User: The target is an AAA family ATPase from Micromonospora, and the binder is a 74-residue minibinder.

Target sequence: MIVAVEGPCCAGKTTLSRGLLKALPQLTIAHVRCYADFVGGGRYLPNPVPRTLDEDTAGLKELIHIERARTEPALHAESDLILLDRGPNTFLAHRYAIEQVTRLQCFGPAQRAVAEARLLSWPDLVLYLDVPQATVHQRNRGKFPDDSIFIDAQFNAGIRSYYTEMTRDQKIMWLDATLDPSELVELAQAQVRGLLTAAAAN

Starting design: MRTKKQRQLIFYLSIMRYLLKYFGFEDKTEEFEKEFMKEFGPIFLEGDDDDFDDFDDDDFWDRFWKLFNRVILN

A model of the two together, with the target as the first chain:
């Protein structure tokens, strides 16, 4: 069972993931930390705003390599649940949004590259933290510069539109990211328990 | 049968090995594992599973990166 936490920056993914680890103490959980945490900092990741398609292709190849390295331990773990802090959808959502903001035609090539990678980390459930842009700005509090793509309204609308338009074959739980963190954890853990119970019955 | 602590230890050791491989330090796995077990061994090998409920994943990773920088990158 693979569950991924997704959403734009400042959506509360870390808080939800931390809360789930505490709410499910009977489970052995393989918690896979996000790409930046895995490589020891965001500065070691590819440029989030590529200037050319060749730059994007090279960056995505590196992100796929990071995805394999960070998830392989979890795929072979003796665990009840794999909890991903972001997953392969993050790559596609990012490129979908970059196309809308910069007109770099990177989404089609990204779809092909991710499909060809044959990743085993696709989630059985996506917990998507749906956050209003005003809340993103409120929560940012100087974490990102004002011109950062990660707090840009058009970019974040593009991220959201990927999950509404391009993920029809995936199970997505939409969570109102303005809810109290404890309420979000209760909603998420109930859905996760339901899926684990259904899987055990088969 | 493995306990929850044993399963978590095996998982973190596996992540450690893949991380060393990613950074190109696979040949230092035995050296780093010794330091890893010195730093974190008591958390996983001592006490019972009830004590593990207080485990802080963020604190573990902060300490892990400090250890990694000291032993591997230094």
């Amino acid at each position: 069972m693979i569950v991924a936490v997704e959403g734009p920056c400042c959506a509360g993914k870390t808080t939800l993931s931390r809360g789930l680890l505490k709410a499910l103490p009977q489970l052995t959980i393989a918690h896979v930390r996000c790409y930046a945490d895995f490589v020891g900092g965001g500065r070691y990741l590819p440029n989030p705003v590529p200037r050319t398609l060749d730059e994007d292709t090279a960056g995505l190849k590196e992100l796929i390599h990071i995805e394999r390295a960070r998830t392989e331990p979890a795929l072979h773990a003796e665990s009840d649940l794999i909890l991903l802090d972001r997953g392969p959808n993050t790559f596609l959502a990012h490129r979908y949004a970059i196309e809308q903001v910069t007109r770099l035609q990177c989404f089609g090539p990204a779809q092909r590259a991710v499909a060809e990678a044959r990743l085993l980390s696709w989630p059985d459930l996506v917990l998507y933290l749906d956050v209003p842009q005003a809340t993103v700005h409120q929560r940012n509090r100087g974490k990102f510069p004002d011109d950062s793509i990660f707090i840009d309204a058009q970019f974040n609308a593009g991220i959201r539109s990927y999950y509404t338009e391009m993920t029809r074959d995936q199970k997505i739980m939409w969570l109102d990211a303005t809810l109290d963190p404890s309420e979000l954890v209760e909603l998420a853990q109930a859905q996760v328990r339901g899926l684990l119970t259904a899987a055990a019955a088969n | 049968m493995r306990t929850k602590k044993q399963r978590q230890l095996i998982f973190y050791l596996s992540i450690m090995r893949y991380l060393l491989k990613y950074f190109g330090f696979e040949d230092k796995t035995e050296e780093f594992e010794k330091e890893f077990m010195k730093e974190f061994g008591p958390i996983f090998l001592e006490g019972d599973d009830d004590d593990f409920d207080d485990f802080d994943d963020d604190d573990f990773w902060d300490r892990f990166w400090k250890l990694f920088n000291r032993v591997i990158l230094n």

How does this design sit on the target?

Expert: All structures and binding outcomes here are computed predictions, not measurements.

The binder's first helix supplies most of the packing. Its Phe11, Ser14, Ile15 and Tyr18 gather around target Pro73, while its Leu19, Tyr22 and Phe23 cover the region of target Phe38 and Val39. Near the binder's N-terminus, Arg2 pairs with target Glu78, and Lys4 and Gln8 hydrogen-bond to the target backbone. From the binder's fourth helix, Asp57, Asp58 and Trp61 meet target Arg33, and Trp65 lies along target residues Asp37 to Gly40.

This design is the initial reference, and any variant that improves on the reference replaces it.

User: What does S14M do in the first helix?

Expert: It gives about as good a predicted binder as the reference, so it is not kept. Binder Ser14 rests against target Pro73. Methionine keeps that contact and also reaches target His76, with no evident benefit.

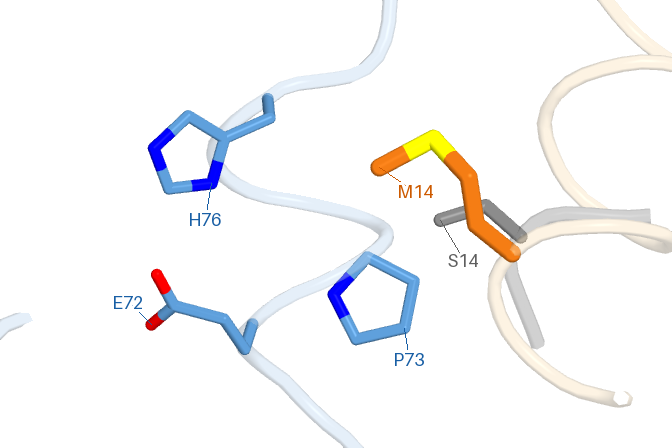
S14M beside target Glu72, Pro73 and His76, with the old side chain gray, the new one orange and target residues blue. Only one of the repeated predictions is pictured each time, with dashes for its possible hydrogen bonds; the discussion ignores those that don't recur across predictions.

User: And S14Y, at the same position?

Expert: That makes a far poorer predicted binder, with no reliable placement on the target. Since serine and flexible methionine both fit beside target Pro73, the rigid, bulky ring may be what this spot cannot accommodate.

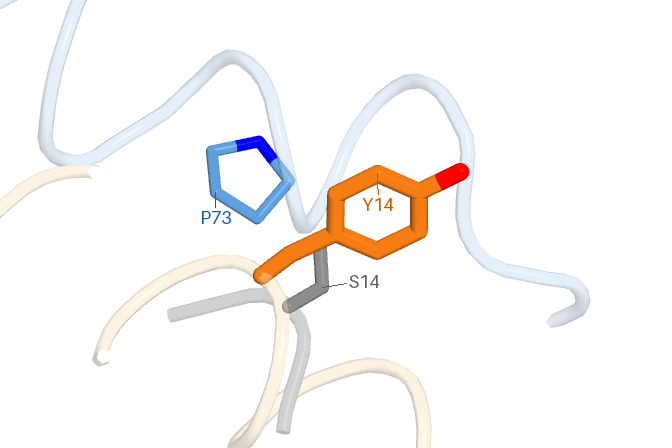
S14Y beside target Pro73.

User: What about D57F, in the fourth helix?

Expert: The result is a poorer predicted binder. Binder Asp57 hydrogen-bonds to target His31 and forms a salt bridge with target Arg33. The variant's placement is uncertain, but a phenylalanine side chain can make neither interaction, which probably explains the decline.

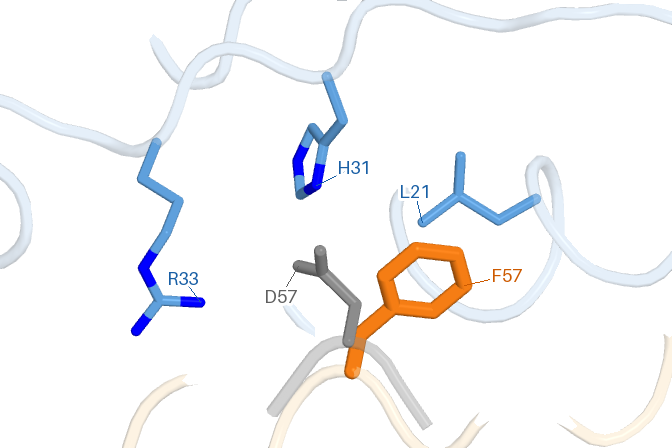
D57F with target Leu21, His31 and Arg33.

User: How does W61D fare, a turn further along?

Expert: It is a much poorer predicted binder. Binder Trp61 lies against target Arg33, and aromatic rings generally suit arginine's flat, charged end. Aspartate offers an opposite charge, yet no dependable bound structure emerges, suggesting that the broad ring matters.

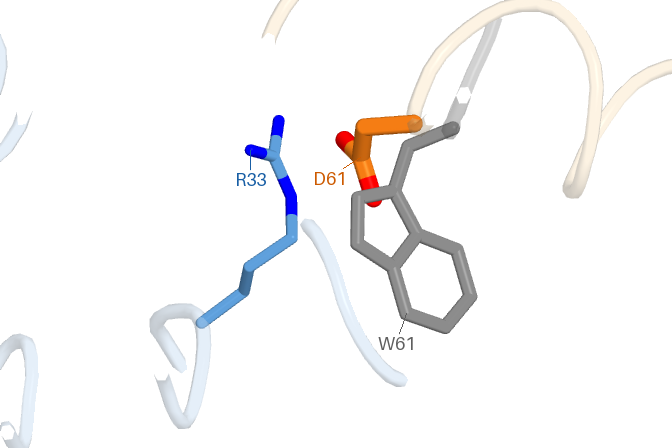
W61D near target Arg33, with the variant laid onto the reference pose.

User: What happens with F11Y, in the first helix?

Expert: The variant is a comparable predicted binder, and the reference stands. Binder Phe11 nestles among target Ala30, His31, Pro73 and Ala74. Tyrosine preserves this packing and adds a hydrogen bond to the His31 backbone, which may only repay the cost of taking its hydroxyl out of water.

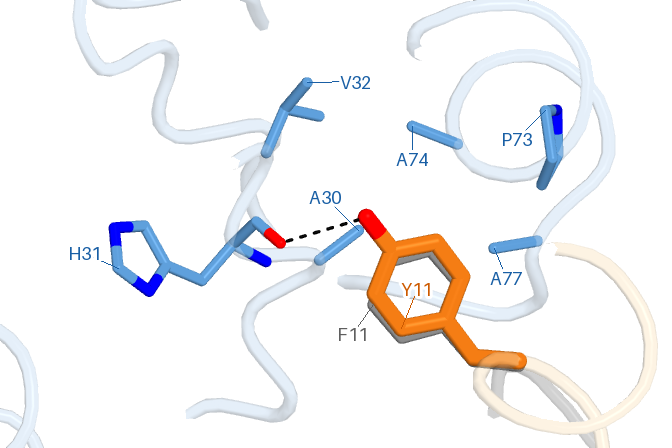
F11Y among target Ala30, His31, Val32, Pro73, Ala74 and Ala77.

User: And R2A, in the N-terminal loop?

Expert: This mutation yields a far poorer predicted binder. Alanine cannot make the salt bridge from binder Arg2 to target Glu78, and the complex is no longer modelled with confidence. That charge pair likely anchors this end of the binder.

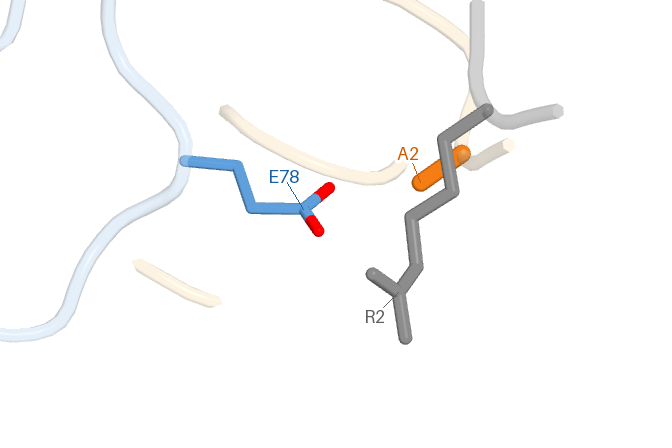
R2A beside target Glu78.

User: How does W61E compare with the reference?

Expert: It is a far poorer predicted binder, with no trustworthy docking. Glutamate reaches further than aspartate, but neither acid replaces binder Trp61 against target Arg33. Both remove the ring and add negative charge near binder Asp57 and Asp58, and either effect could contribute.

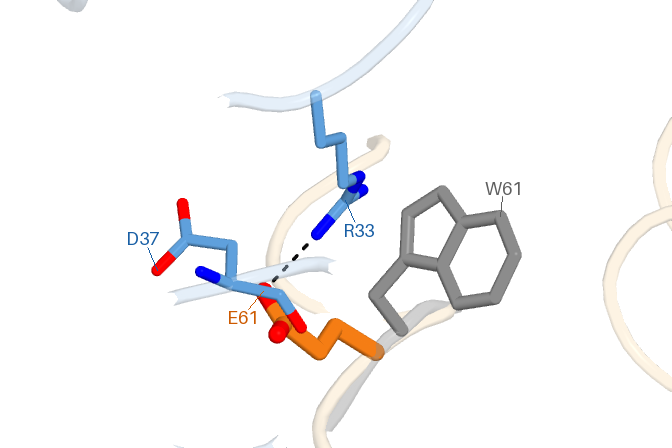
W61E with target Arg33 and Asp37.

User: What does D53N do, in the third helix?

Expert: It produces a far better predicted binder and becomes the reference. Binder residue 53 only grazes target Pro25, whether aspartate or asparagine. Elsewhere, binder Arg2 gains packing against target Glu78, and binder Lys4 gains a hydrogen bond to the backbone of target Leu27. Removing a charge from a very acidic stretch may help the binder settle, but the local contacts do not explain so large a gain.

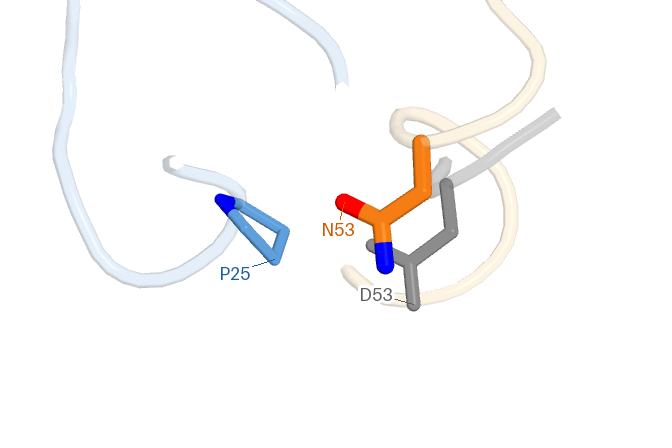
D53N near target Pro25.

User: With D53N carried forward, what comes of W65Y?

Expert: A poorer predicted binder results. In the reference, binder Trp65 hydrogen-bonds to the backbone of target Asp37 and covers target Val39 and Gly40. Tyrosine bonds to the target backbone at both Asp37 and Phe38 but loses that packing, so the larger ring seems worth more than the extra bond.

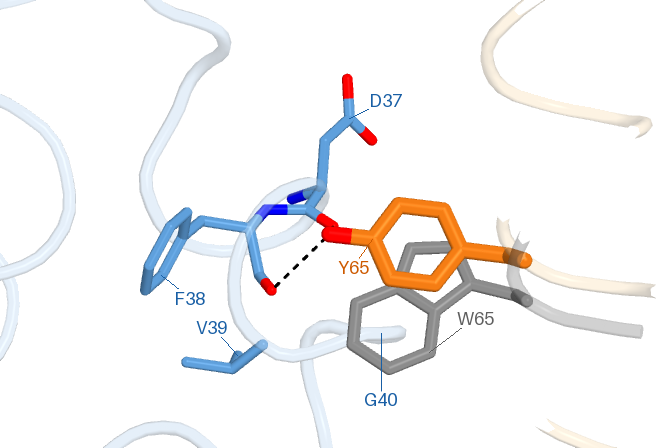
W65Y along target Asp37, Phe38, Val39 and Gly40.

User: What about Y22Q, in the first helix?

Expert: That step gives a much poorer predicted binder. In the reference, binder Tyr22 sits against target Val39, His65 and Ile66 and hydrogen-bonds to target Glu62. With glutamine, the binding arrangement is uncertain. Its amide can form hydrogen bonds, but probably cannot replace the ring's packing.

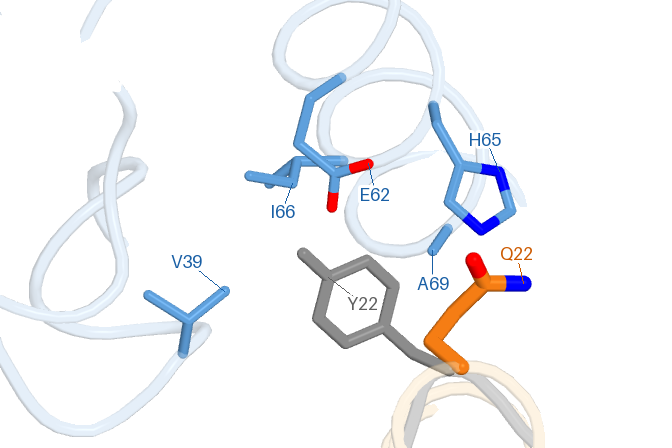
Y22Q laid onto the reference pose, with target Val39, Glu62, His65, Ile66 and Ala69.

User: And Q8R, earlier in that helix?

Expert: Arginine there makes a far poorer predicted binder. Binder Gln8 touches target Thr28 and hydrogen-bonds to the backbone of target Ile29, in a strand. The variant cannot be placed reliably, perhaps because a long, charged side chain fits this backbone less well than a neutral amide.

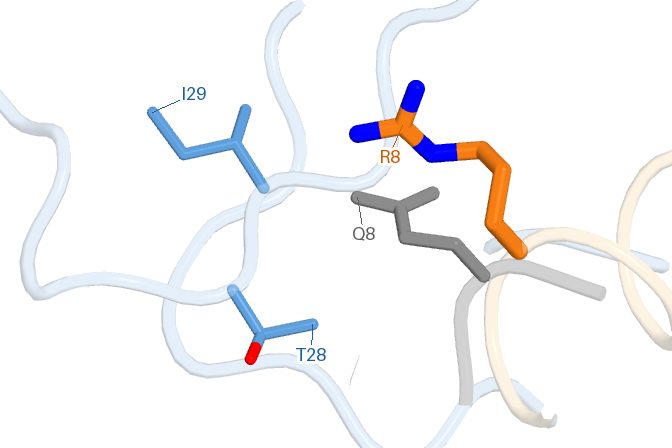
Q8R beside target Thr28 and Ile29.

User: How does F11L turn out?

Expert: It is a far poorer predicted binder. Leucine still touches target Ala30 and Pro73 but loses His31 and Ala74. Binder Arg2 and Gln8 also lose packing, and binder Lys4 loses its bond to target Leu27. Given that tyrosine is tolerated, an aromatic ring seems necessary to fill this site and steady the nearby N-terminus.

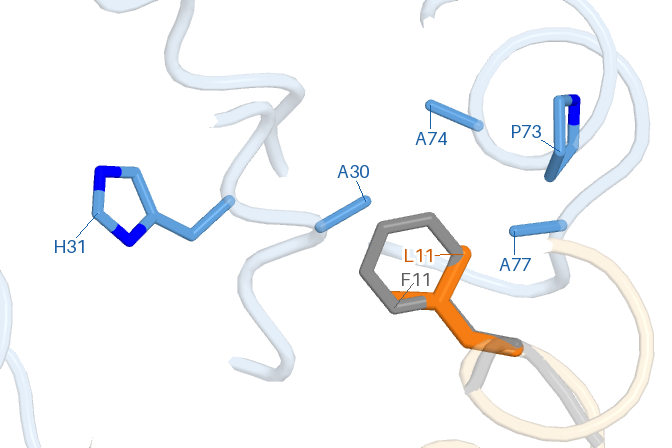
F11L among target Ala30, His31, Pro73, Ala74 and Ala77.

User: What does I15R do, in the middle of the first helix?

Expert: It leaves a much poorer predicted binder, which sits differently on the target. Binder Ile15 rests on target Pro73, whereas arginine lies against target Phe38 and bonds to its backbone. It also comes close to target Arg33, so repulsion between like charges may add to the cost of losing the original nonpolar contact.

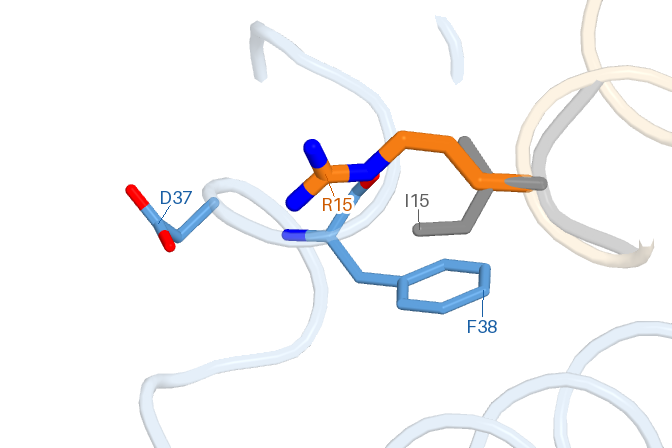
I15R near target Asp37 and Phe38, with the reference binder laid onto the new pose.

User: And Y22K?

Expert: The outcome is a far poorer predicted binder. Lysine makes no lasting target contact, giving up the packing and hydrogen bond of binder Tyr22. Binder Tyr18 shifts from target Glu72 and Pro73 to Phe38, and binder Phe23 leaves target Val39. Together with Y22Q, this suggests that the ring holds this part of the helix in place.

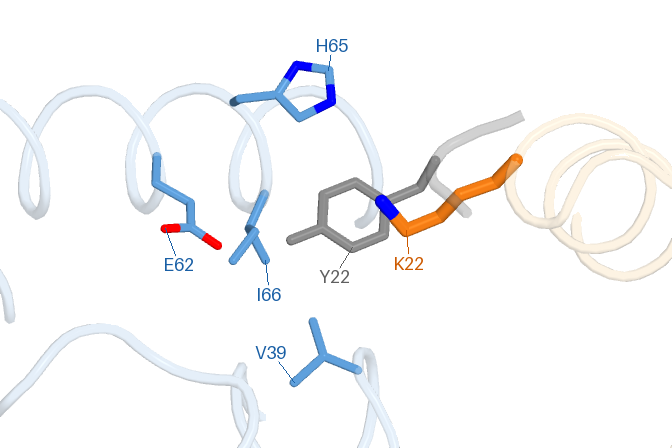
Y22K with target Val39, Glu62, His65 and Ile66.

User: What about L19I, in the same helix?

Expert: This is a better predicted binder, and it becomes the reference. Leucine and isoleucine both pack against target Phe38. The different branching may fit that ring more snugly, though the contacts alone do not explain the improvement.

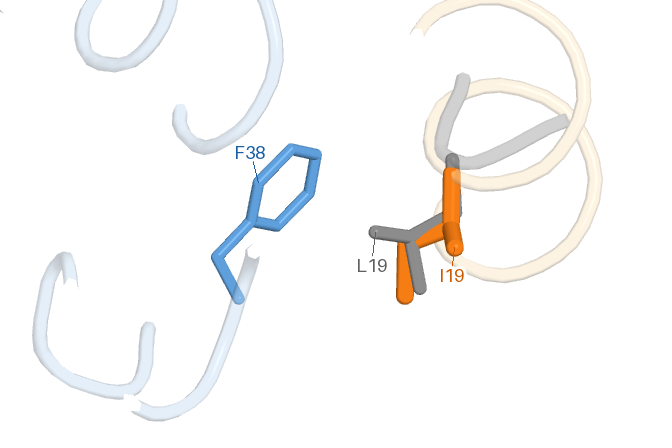
L19I beside target Phe38.

User: Which design is best overall?

Expert: The one carrying D53N and L19I. It is a far better predicted binder than the start, with a confidently modelled interface.

Final design: MRTKKQRQLIFYLSIMRYILKYFGFEDKTEEFEKEFMKEFGPIFLEGDDDDFNDFDDDDFWDRFWKLFNRVILN

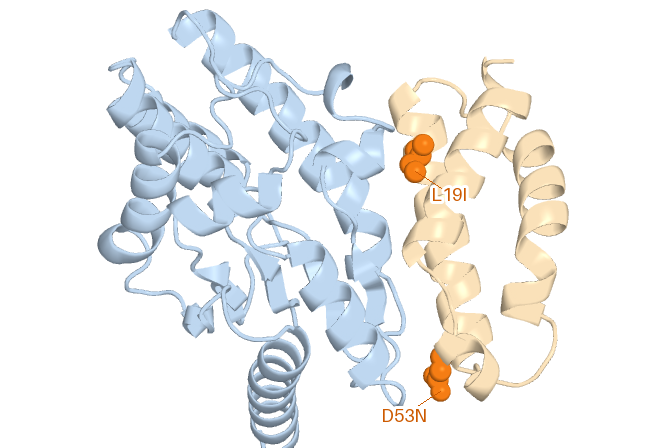
The final complex, with the target pale blue, the binder pale orange and the side chains changed by L19I and D53N as orange spheres.

User: What does this target want from a binder?

Expert: The predictions favor aromatic packing at the heart of the interface. On the binder, that means phenylalanine or tyrosine at position 11 by target His31 and Pro73, Tyr22 by target Val39 and Ile66, Trp61 against target Arg33, and Trp65 over target Val39 and Gly40. Nonpolar isoleucine suits binder positions 15 and 19.

Around this core, they favor binder Arg2 paired with target Glu78, binder Asp57 paired with target Arg33, and binder Gln8 bonded to the target's strand. Neutral asparagine is preferred to aspartate at binder position 53, although it hardly meets the target.

They disfavor smaller or charged replacements for the aromatic anchors, a bulky ring at binder position 14, and arginine at binder positions 8 and 15. An added contact or hydrogen bond does not by itself make a better predicted binder.